# Varying a minibinder against an NAD(+) diphosphatase

The binder covers a patch of strands and loops on an NAD(+) diphosphatase from the Terrabacteria group. This surface mixes tyrosines and aliphatic side chains with both basic and acidic residues.

Target sequence: MEYCNKCGNKLTEKECINCGISEGMVAYCENCDEFKFPMYNVAVSAVICNPDFSKILLIQQYGRPKNILVAGYVNKGENLEHALIREIKEEVGLDVIDFKFNASSYYEKSNTLICNFIVRAKNENYSLTTEVDAANWFTIEKSKEAIYKGSLAEKFYNLAIEKIQSCYN

Starting binder, 74 residues: RRLTGGGVRRIEVRFEVDGQRGRIPFEYDAERESLREIEAALLRTVYMAAIGLSEAEERAMRAAYERVLAALRQ

A model of the two together, with the target as the first chain:
């Protein structure tokens, strides 16, 4: 049961009606007379391609030799595209020249909406921050074997590859 | 766990699955952050890492996180 972020009182649920249409049952603070709409953490992740889309950058983190994607939280007041460009620059030192939305996924355990993008880097010359253990460019064919199987990264990767092969030939 | 000079401290959430080790580095400033702020930042950090882990790895990591959290509260 959640509590009001303004007064600390226990929230109830109340039907929220807008222009005669129900928005459904929403958390409500009786003391503040306010609806408390759902809020999510937001993260970006990236399938980073080289300029001609022949290669994909995969990274390794956390001491594990498993190939995953660059990802990071969206900061307060930041939009998705700024967070995407910032995270890629911070983690792997690459400049973004183009990007396209790929897919999103809700990660329930941390209440996070993850928004994944297909990204075109300016060049292949990465520079890693200390929190990234390794990075490698893989050809599209080799990346299929390299991606961490069973991971959320693989799910986004598979969707991205389908789009890259259909749109960027 | 390692303590550095000044108020800045560096620790790691360390876990192991099938003999393979994982580590999540975490840094905080004990002079500028409250315990609640440190706990919130640690949780945020481990949840970001969890996105790149398998379910078995996540379970091991969460057990390690709970131990680190308990140590911070003492």
């Amino acid at each position: 049961m959640e509590y009001c972020n303004k007064c600390g009182n226990k929230l109830t649920e109340k039907e929220c009606i807008n222009c005669g249409i129900s928005e459904g049952m929403v958390a409500y603070c009786e003391n503040c007379d306010e609806f408390k709409f759902p809020m999510y953490n937001v993260a970006v992740s990236a399938v980073i391609c080289n300029p001609d889309f022949s290669k994909i950058l995969l990274i390794q983190q956390y001491g594990r030799p498993k190939n995953i994607l660059v990802a990071g939280y969206v900061n307060k007041g930041e939009n998705l595209e700024h967070a995407l460009i910032r995270e890629i620059k911070e983690e792997v030192g690459l400049d973004v020249i183009d990007f396209k939305f790929n897919a999103s996924s809700y990660y329930e355990k941390s209440n996070t909406l993850i928004c994944n993008f297909i990204v075109r880097a300016k060049n292949e010359n990465y520079s890693l921050t200390t929190e990234v253990d390794a990075a490698n460019w893989f050809t599209i064919e080799k990346s299929k074997e390299a991606i961490y199987k069973g991971s959320l990264a693989e799910k986004f990767y598979n969707l991205a590859i389908e789009k890259i092969q259909s749109c960027y030939n | 766990r390692r303590l550095t000079g000044g108020g800045v401290r560096r620790i790691e959430v360390r876990f192991e699955v099938d003999g393979q080790r994982g580590r999540i580095p975490f840094e905080y400033d004990a002079e500028r952050e409250s315990l609640r702020e440190i706990e919130a930042a640690l949780l945020r950090t481990v949840y970001m890492a969890a996105i790149g882990l398998s379910e078995a790895e996540e379970r091991a990591m969460r057990a390690a996180y709970e131990r680190v959290l308990a140590a911070l509260r003492q």

The binder's second strand pairs with the target backbone at Tyr62. Its first helix lies across target Tyr73, Tyr107 and Ile114, and its second helix reaches target Arg64, Lys109 and Tyr148. All structures and effects on binding described here are computed predictions, not laboratory measurements. Each design is made from, and compared with, the best so far, called the current lead.

## 1. R21P+I24V

R21P+I24V is predicted to bind better than the start and becomes the current lead. On the binder's second strand, Arg21 only grazes the target, whereas Pro21 and its neighbour Gln20 make backbone hydrogen bonds to target Arg64. Val24 touches target Tyr62 less than isoleucine does. Removing a positive charge near Arg64 may help, but the mutations cannot be credited separately.

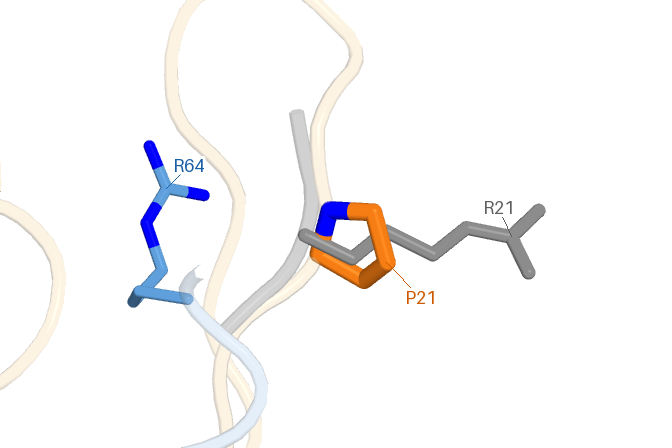
R21P beside target Arg64, with the old side chain in gray, the new one in orange and the target in blue. Each close-up shows one of several predicted models, with close polar atoms joined by dashes; a bond that most other predictions lack is treated as absent in the text.

## 2. E57V

E57V comes out behind in the prediction and is dropped. Glu57, in the binder's second helix, rests against target Arg64, forms a salt bridge with it and hydrogen-bonds to target Tyr148. Valine, short and uncharged, hardly reaches Arg64. New contacts elsewhere, including one between binder Ile51 and target Thr112, apparently do not compensate.

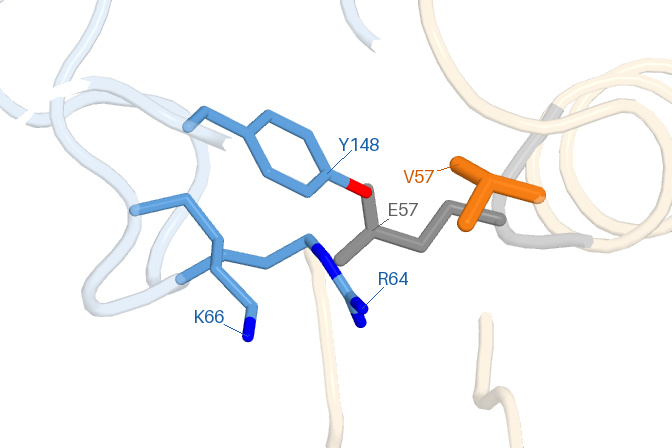
E57V with target Arg64, Lys66 and Tyr148.

## 3. E57Y

E57Y is predicted to destabilize the complex greatly, so the lead stands. The binder cannot be placed reliably, leaving the contacts of Tyr57 unknown. Tyrosine can form hydrogen bonds, but it is bulky and lacks the charge that probably suits glutamate to target Arg64.

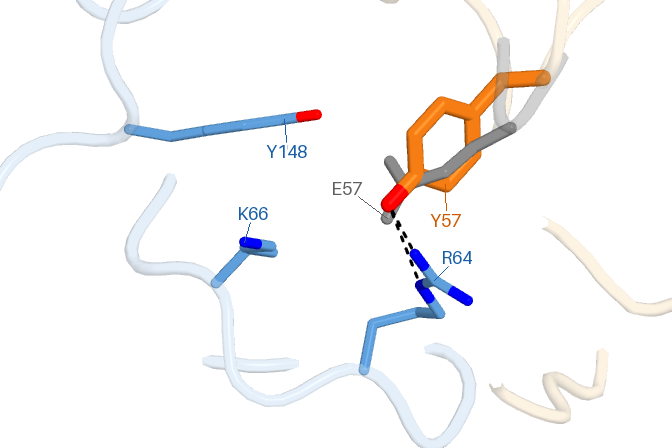
E57Y near target Arg64, Lys66 and Tyr148.

## 4. R44V+L53I

R44V+L53I falls far behind in the prediction and yields no dependable bound structure. In the lead, Arg44 of the binder's first helix lies against target Tyr73 and shares a backbone hydrogen bond with it, while loop residue Leu53 meets target Tyr62. Valine lacks arginine's reach, and isoleucine branches closer to the backbone than leucine. Either could be responsible.

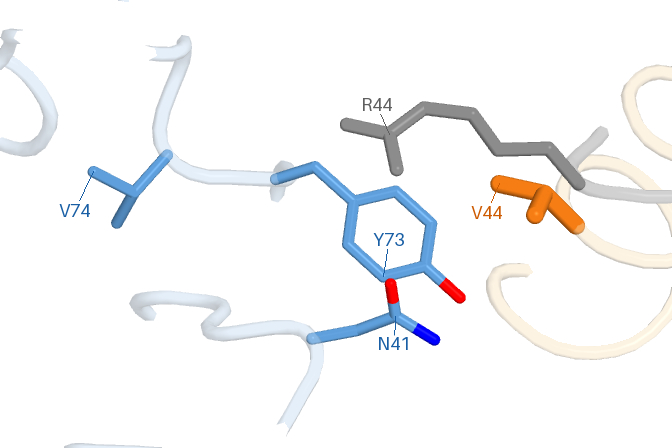
R44V with target Asn41, Tyr73 and Val74.

## 5. R23G+E57L

R23G+E57L is predicted to bind far worse, and its position on the target is uncertain. In the lead, binder Arg23 pairs backbone to backbone with target Tyr62 and forms a salt bridge with target Asp133. Glycine removes that charge and may loosen the strand, while Leu57 cannot keep the salt bridge to target Arg64. The costs cannot be separated.

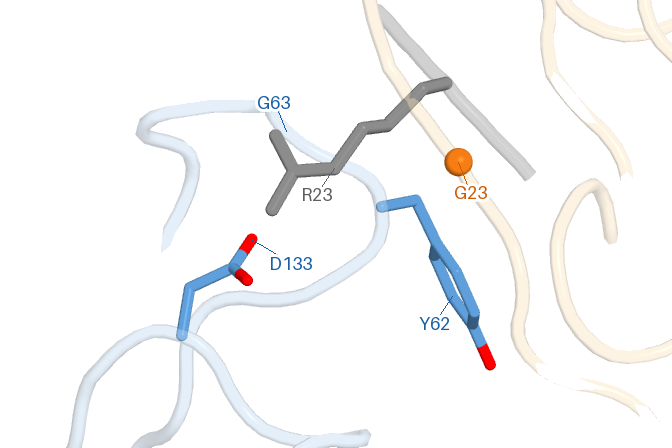
R23G with target Tyr62, Gly63 and Asp133.

## 6. E57R

With E57R, the complex is predicted to be much less stable, and no trustworthy arrangement emerges. The mutation puts a positive side chain where glutamate pairs with target Arg64, close to target Lys66. Repulsion is plausible, although the uncharged replacements suggest that losing glutamate is already costly.

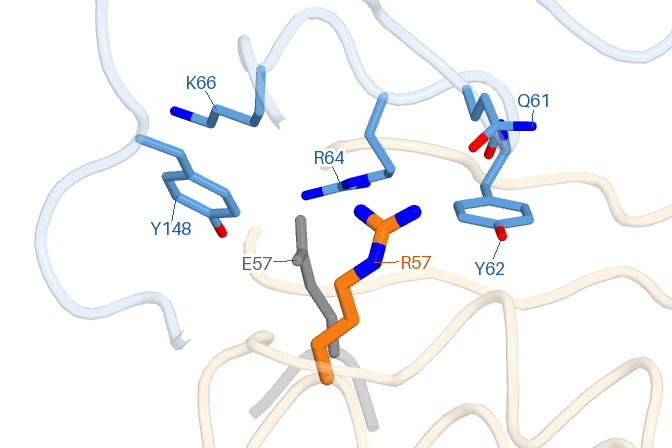
E57R, laid onto the earlier design's pose, with target Arg64, Lys66 and Tyr148 among the residues drawn.

## 7. A49S+G52I

A49S+G52I comes out about level in the prediction and is not kept. In the binder's first helix, Ser49 touches target Tyr62 as alanine does. Ile52 reaches target Tyr62, Ile68 and Ala71, whereas glycine makes little contact. The extra packing brings no net benefit, perhaps because serine's polarity or isoleucine's bulk offsets it.

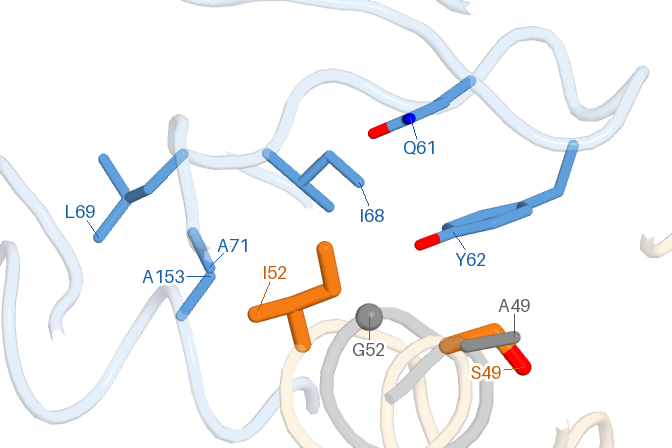
A49S+G52I with target residues including Tyr62, Ile68 and Ala71.

## 8. G22L+L53F

G22L+L53F is predicted to bind much worse, with no reliable placement of the binder. In the lead, strand residue Gly22 skims target Tyr62 and Arg64, and Leu53 leans on that same tyrosine. Both mutations add bulk around one target loop, so crowding from either is a reasonable guess.

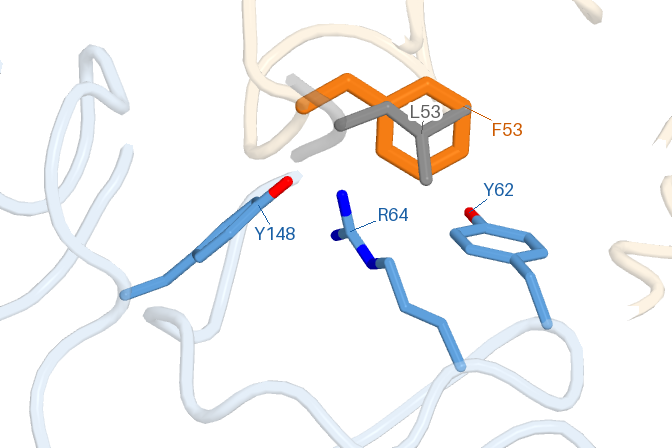
L53F with target Tyr62, Arg64 and Tyr148.

## 9. P21L+E57V

P21L+E57V lands far behind the lead in the prediction, and the modelled complex is too uncertain to read. Both binder positions normally engage target Arg64, Pro21 through its backbone and Glu57 through its side chain. E57V alone costs less, so P21L appears to add harm, possibly by freeing a backbone that proline holds in shape.

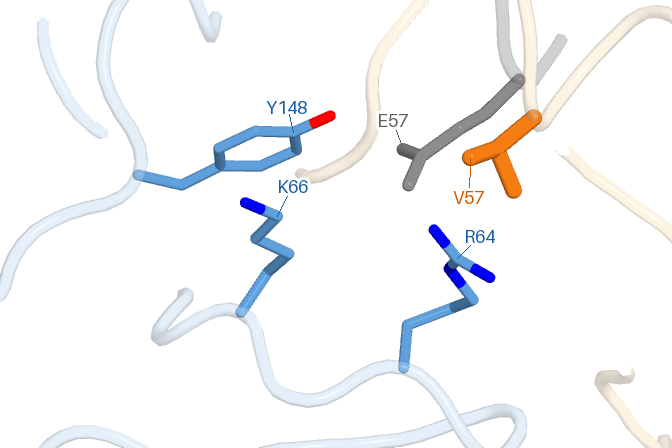
E57V beside target Arg64, Lys66 and Tyr148.

## 10. Y47N

Y47N is predicted to stabilize the complex and joins R21P+I24V in the current lead. Tyrosine and asparagine at this first-helix position both sit against target Ser110, and binder Glu58 gains a hydrogen bond to target Tyr107. A smaller polar residue may let the helices settle more comfortably, though the contact at position 47 does not itself explain the gain.

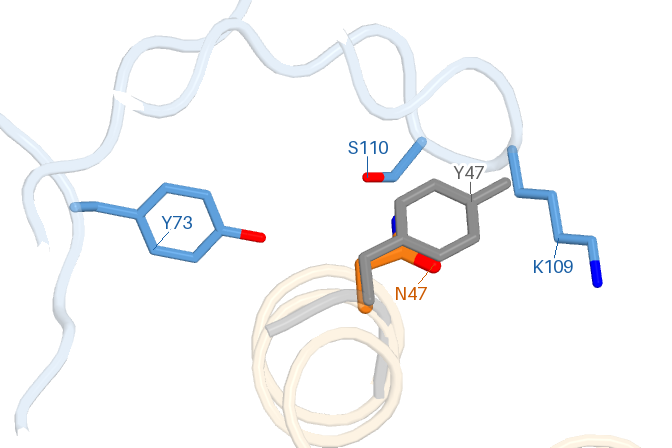
Y47N with target Tyr73, Lys109 and Ser110.

## 11. G22L

G22L alone is predicted to bind worse and is set aside. Unlike glycine, Leu22 presses against target Arg64, but the backbone hydrogen bonds from binder Gln20 and Pro21 to that arginine disappear. Glycine seems to leave the room that this polar arrangement needs.

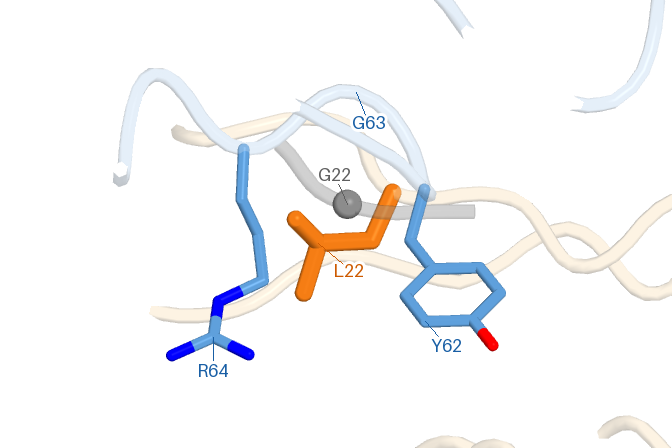
G22L with target Tyr62, Gly63 and Arg64.

## 12. N47Y+A49W

N47Y+A49W is predicted to destabilize the complex severely, leaving no credible binding geometry. N47Y restores the tyrosine beside target Ser110, so this is simply design 1 plus A49W. Since design 1 docks, the collapse points to tryptophan, which probably cannot fit where binder Ala49 meets target Tyr62.

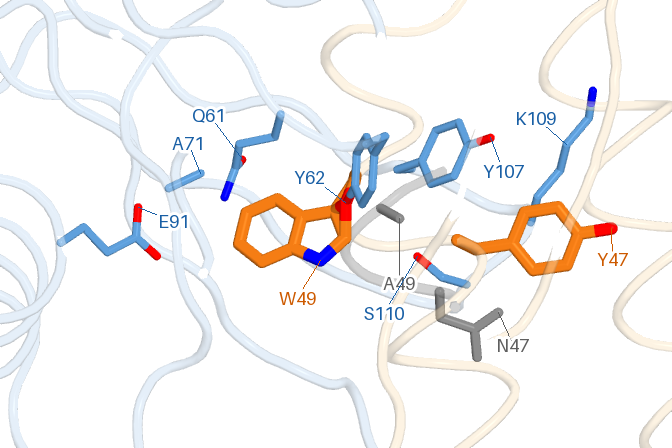
N47Y+A49W with target residues including Tyr62, Ala71, Lys109 and Ser110.

## 13. G6P+S54D

G6P+S54D comes out ahead in the prediction, and both loop mutations enter the current lead. Ser54 only brushes target Tyr148, whereas Asp54 hydrogen-bonds to it and forms a salt bridge with target Lys66. Binder Glu57 also pairs with Lys66, and binder Arg1 with target Glu90. Position 6 has no lasting contact either way, making the added acid the likelier cause, though proline could help by stiffening its loop.

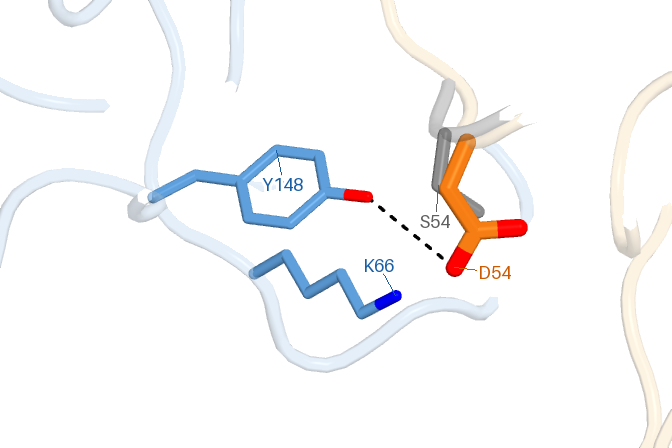
S54D with target Lys66 and Tyr148.

## 14. G52V

G52V is predicted to bind better and is carried forward. At the end of the binder's first helix, valine nestles against target Tyr62 and Ile68, where glycine offers almost nothing. This nonpolar packing apparently outweighs the contacts lost by binder Arg1, Leu53 and Asp54 with target Glu90, Tyr62 and Tyr148, respectively. Design 7 has isoleucine here, but its other differences prevent a clean comparison.

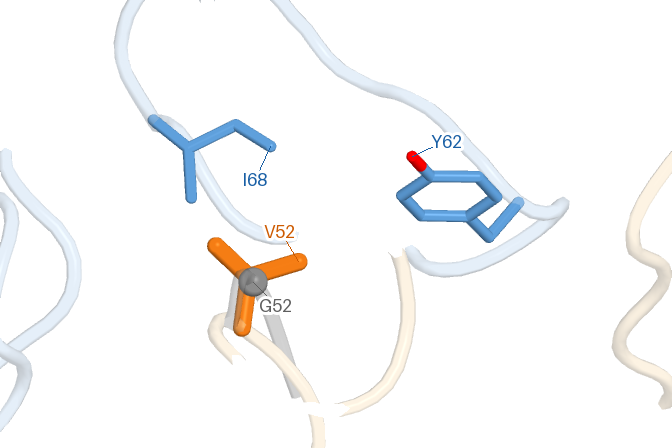
G52V with target Tyr62 and Ile68.

## 15. G22F+E57W

G22F+E57W trails the lead by a wide margin in the prediction. Trp57 makes no consistent contact, giving up glutamate's salt bridges to target Arg64 and Lys66. Phe22 lies against Arg64, while binder Phe15, Gln20 and Pro21 lose their hold on it. Both changes echo earlier setbacks, so both probably contribute.

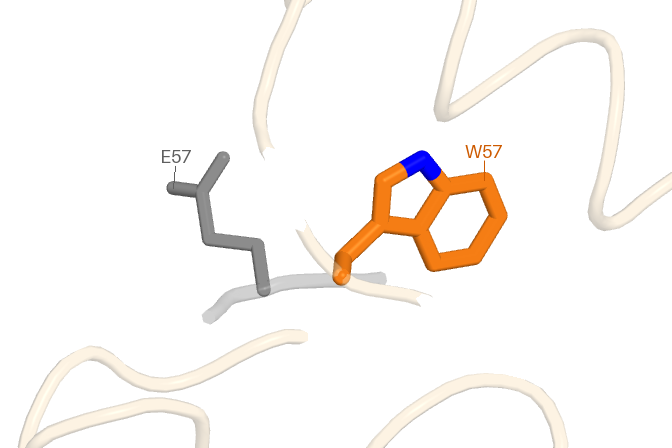
E57W, with the old binder laid onto the new pose and no target residue close enough to draw.

## 16. A71E

A71E leaves predicted binding essentially unchanged and is not adopted. Binder position 71, in the second helix, makes no sustained contact as alanine or glutamate. An added acid presumably does little without a partner on the target.

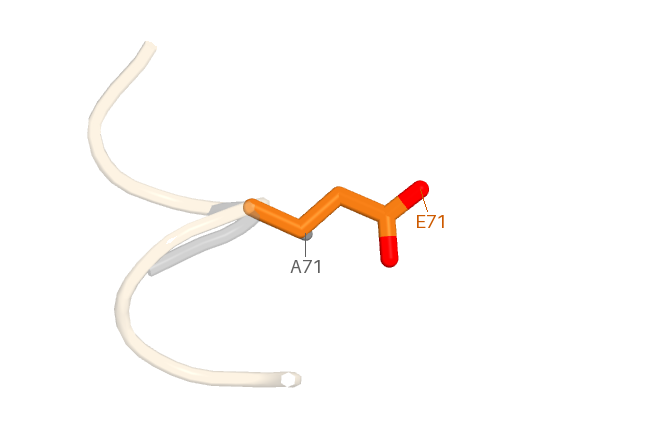
A71E on the binder, with no target residue near enough to show.

## 17. G22Q+N47D

G22Q+N47D is predicted to destabilize the complex, so the lead is retained. Asp47 keeps asparagine's contact with target Ser110. Gln22 moves against target Arg64, which again loses its contacts with binder Phe15, Gln20 and Pro21. The recurring pattern suggests that even a polar side chain intrudes here, although Asp47 may share the cost.

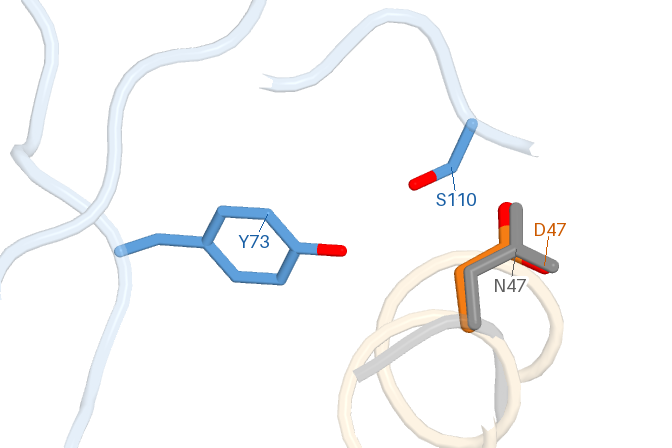
N47D with target Tyr73 and Ser110.

## 18. V24A

V24A is predicted to bind far worse and is discarded. In the current lead, strand residue Val24 rests on target Tyr62, and alanine does too, so the contacts do not explain the large drop. Valine's greater bulk and preference for strands may support the binder's own structure.

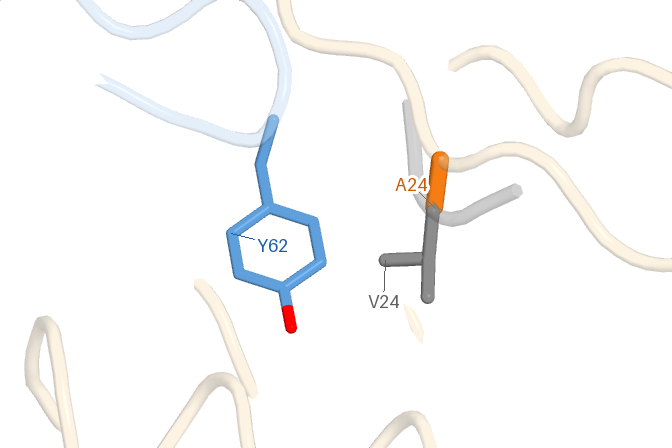
V24A beside target Tyr62.

## The overall best design

Design 14 is the best of the series and is predicted to bind far better than the start, with a confidently modelled interface. It carries G6P+R21P+I24V+Y47N+G52V+S54D.

Final sequence: RRLTGPGVRRIEVRFEVDGQPGRVPFEYDAERESLREIEAALLRTVNMAAIVLDEAEERAMRAAYERVLAALRQ

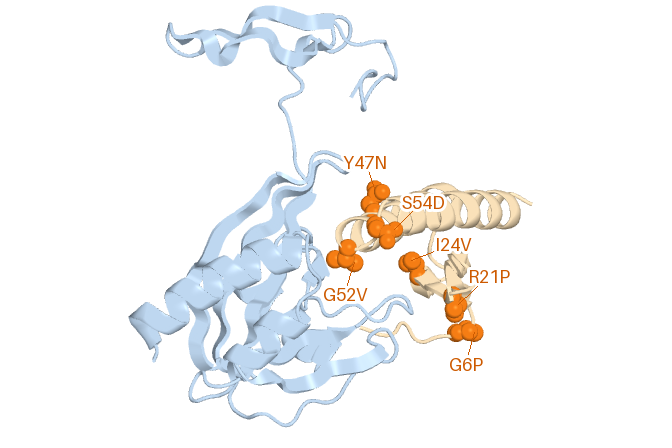
The final complex, with the target in pale blue, the binder in pale orange and side chains that differ from the start as orange spheres.

## What this target wants from a binder

The predictions favor acidic side chains facing target Arg64 and Lys66. Binder Glu57 is the clearest case, and Asp54 probably adds to it. On the second strand, they favor Pro21 and Gly22, which appear to let the backbone engage Arg64, followed by Arg23 opposite target Asp133 and valine rather than alanine at 24.

Around target Tyr62 and Ile68, they favor a small residue at binder position 49 and a compact hydrophobic one, valine, at 52. Asparagine is preferred to tyrosine at 47. Binder Arg44 and Met48 cover target Tyr73, and Ile51 covers target Tyr107 and Ile114, though none of these is varied alone.

The predictions argue against replacing binder Glu57, adding a sizeable side chain at 22, shrinking Val24 or putting a large aromatic at 49. Extra side-chain contact appears to be a poor trade when it displaces the backbone hydrogen bonds to target Arg64.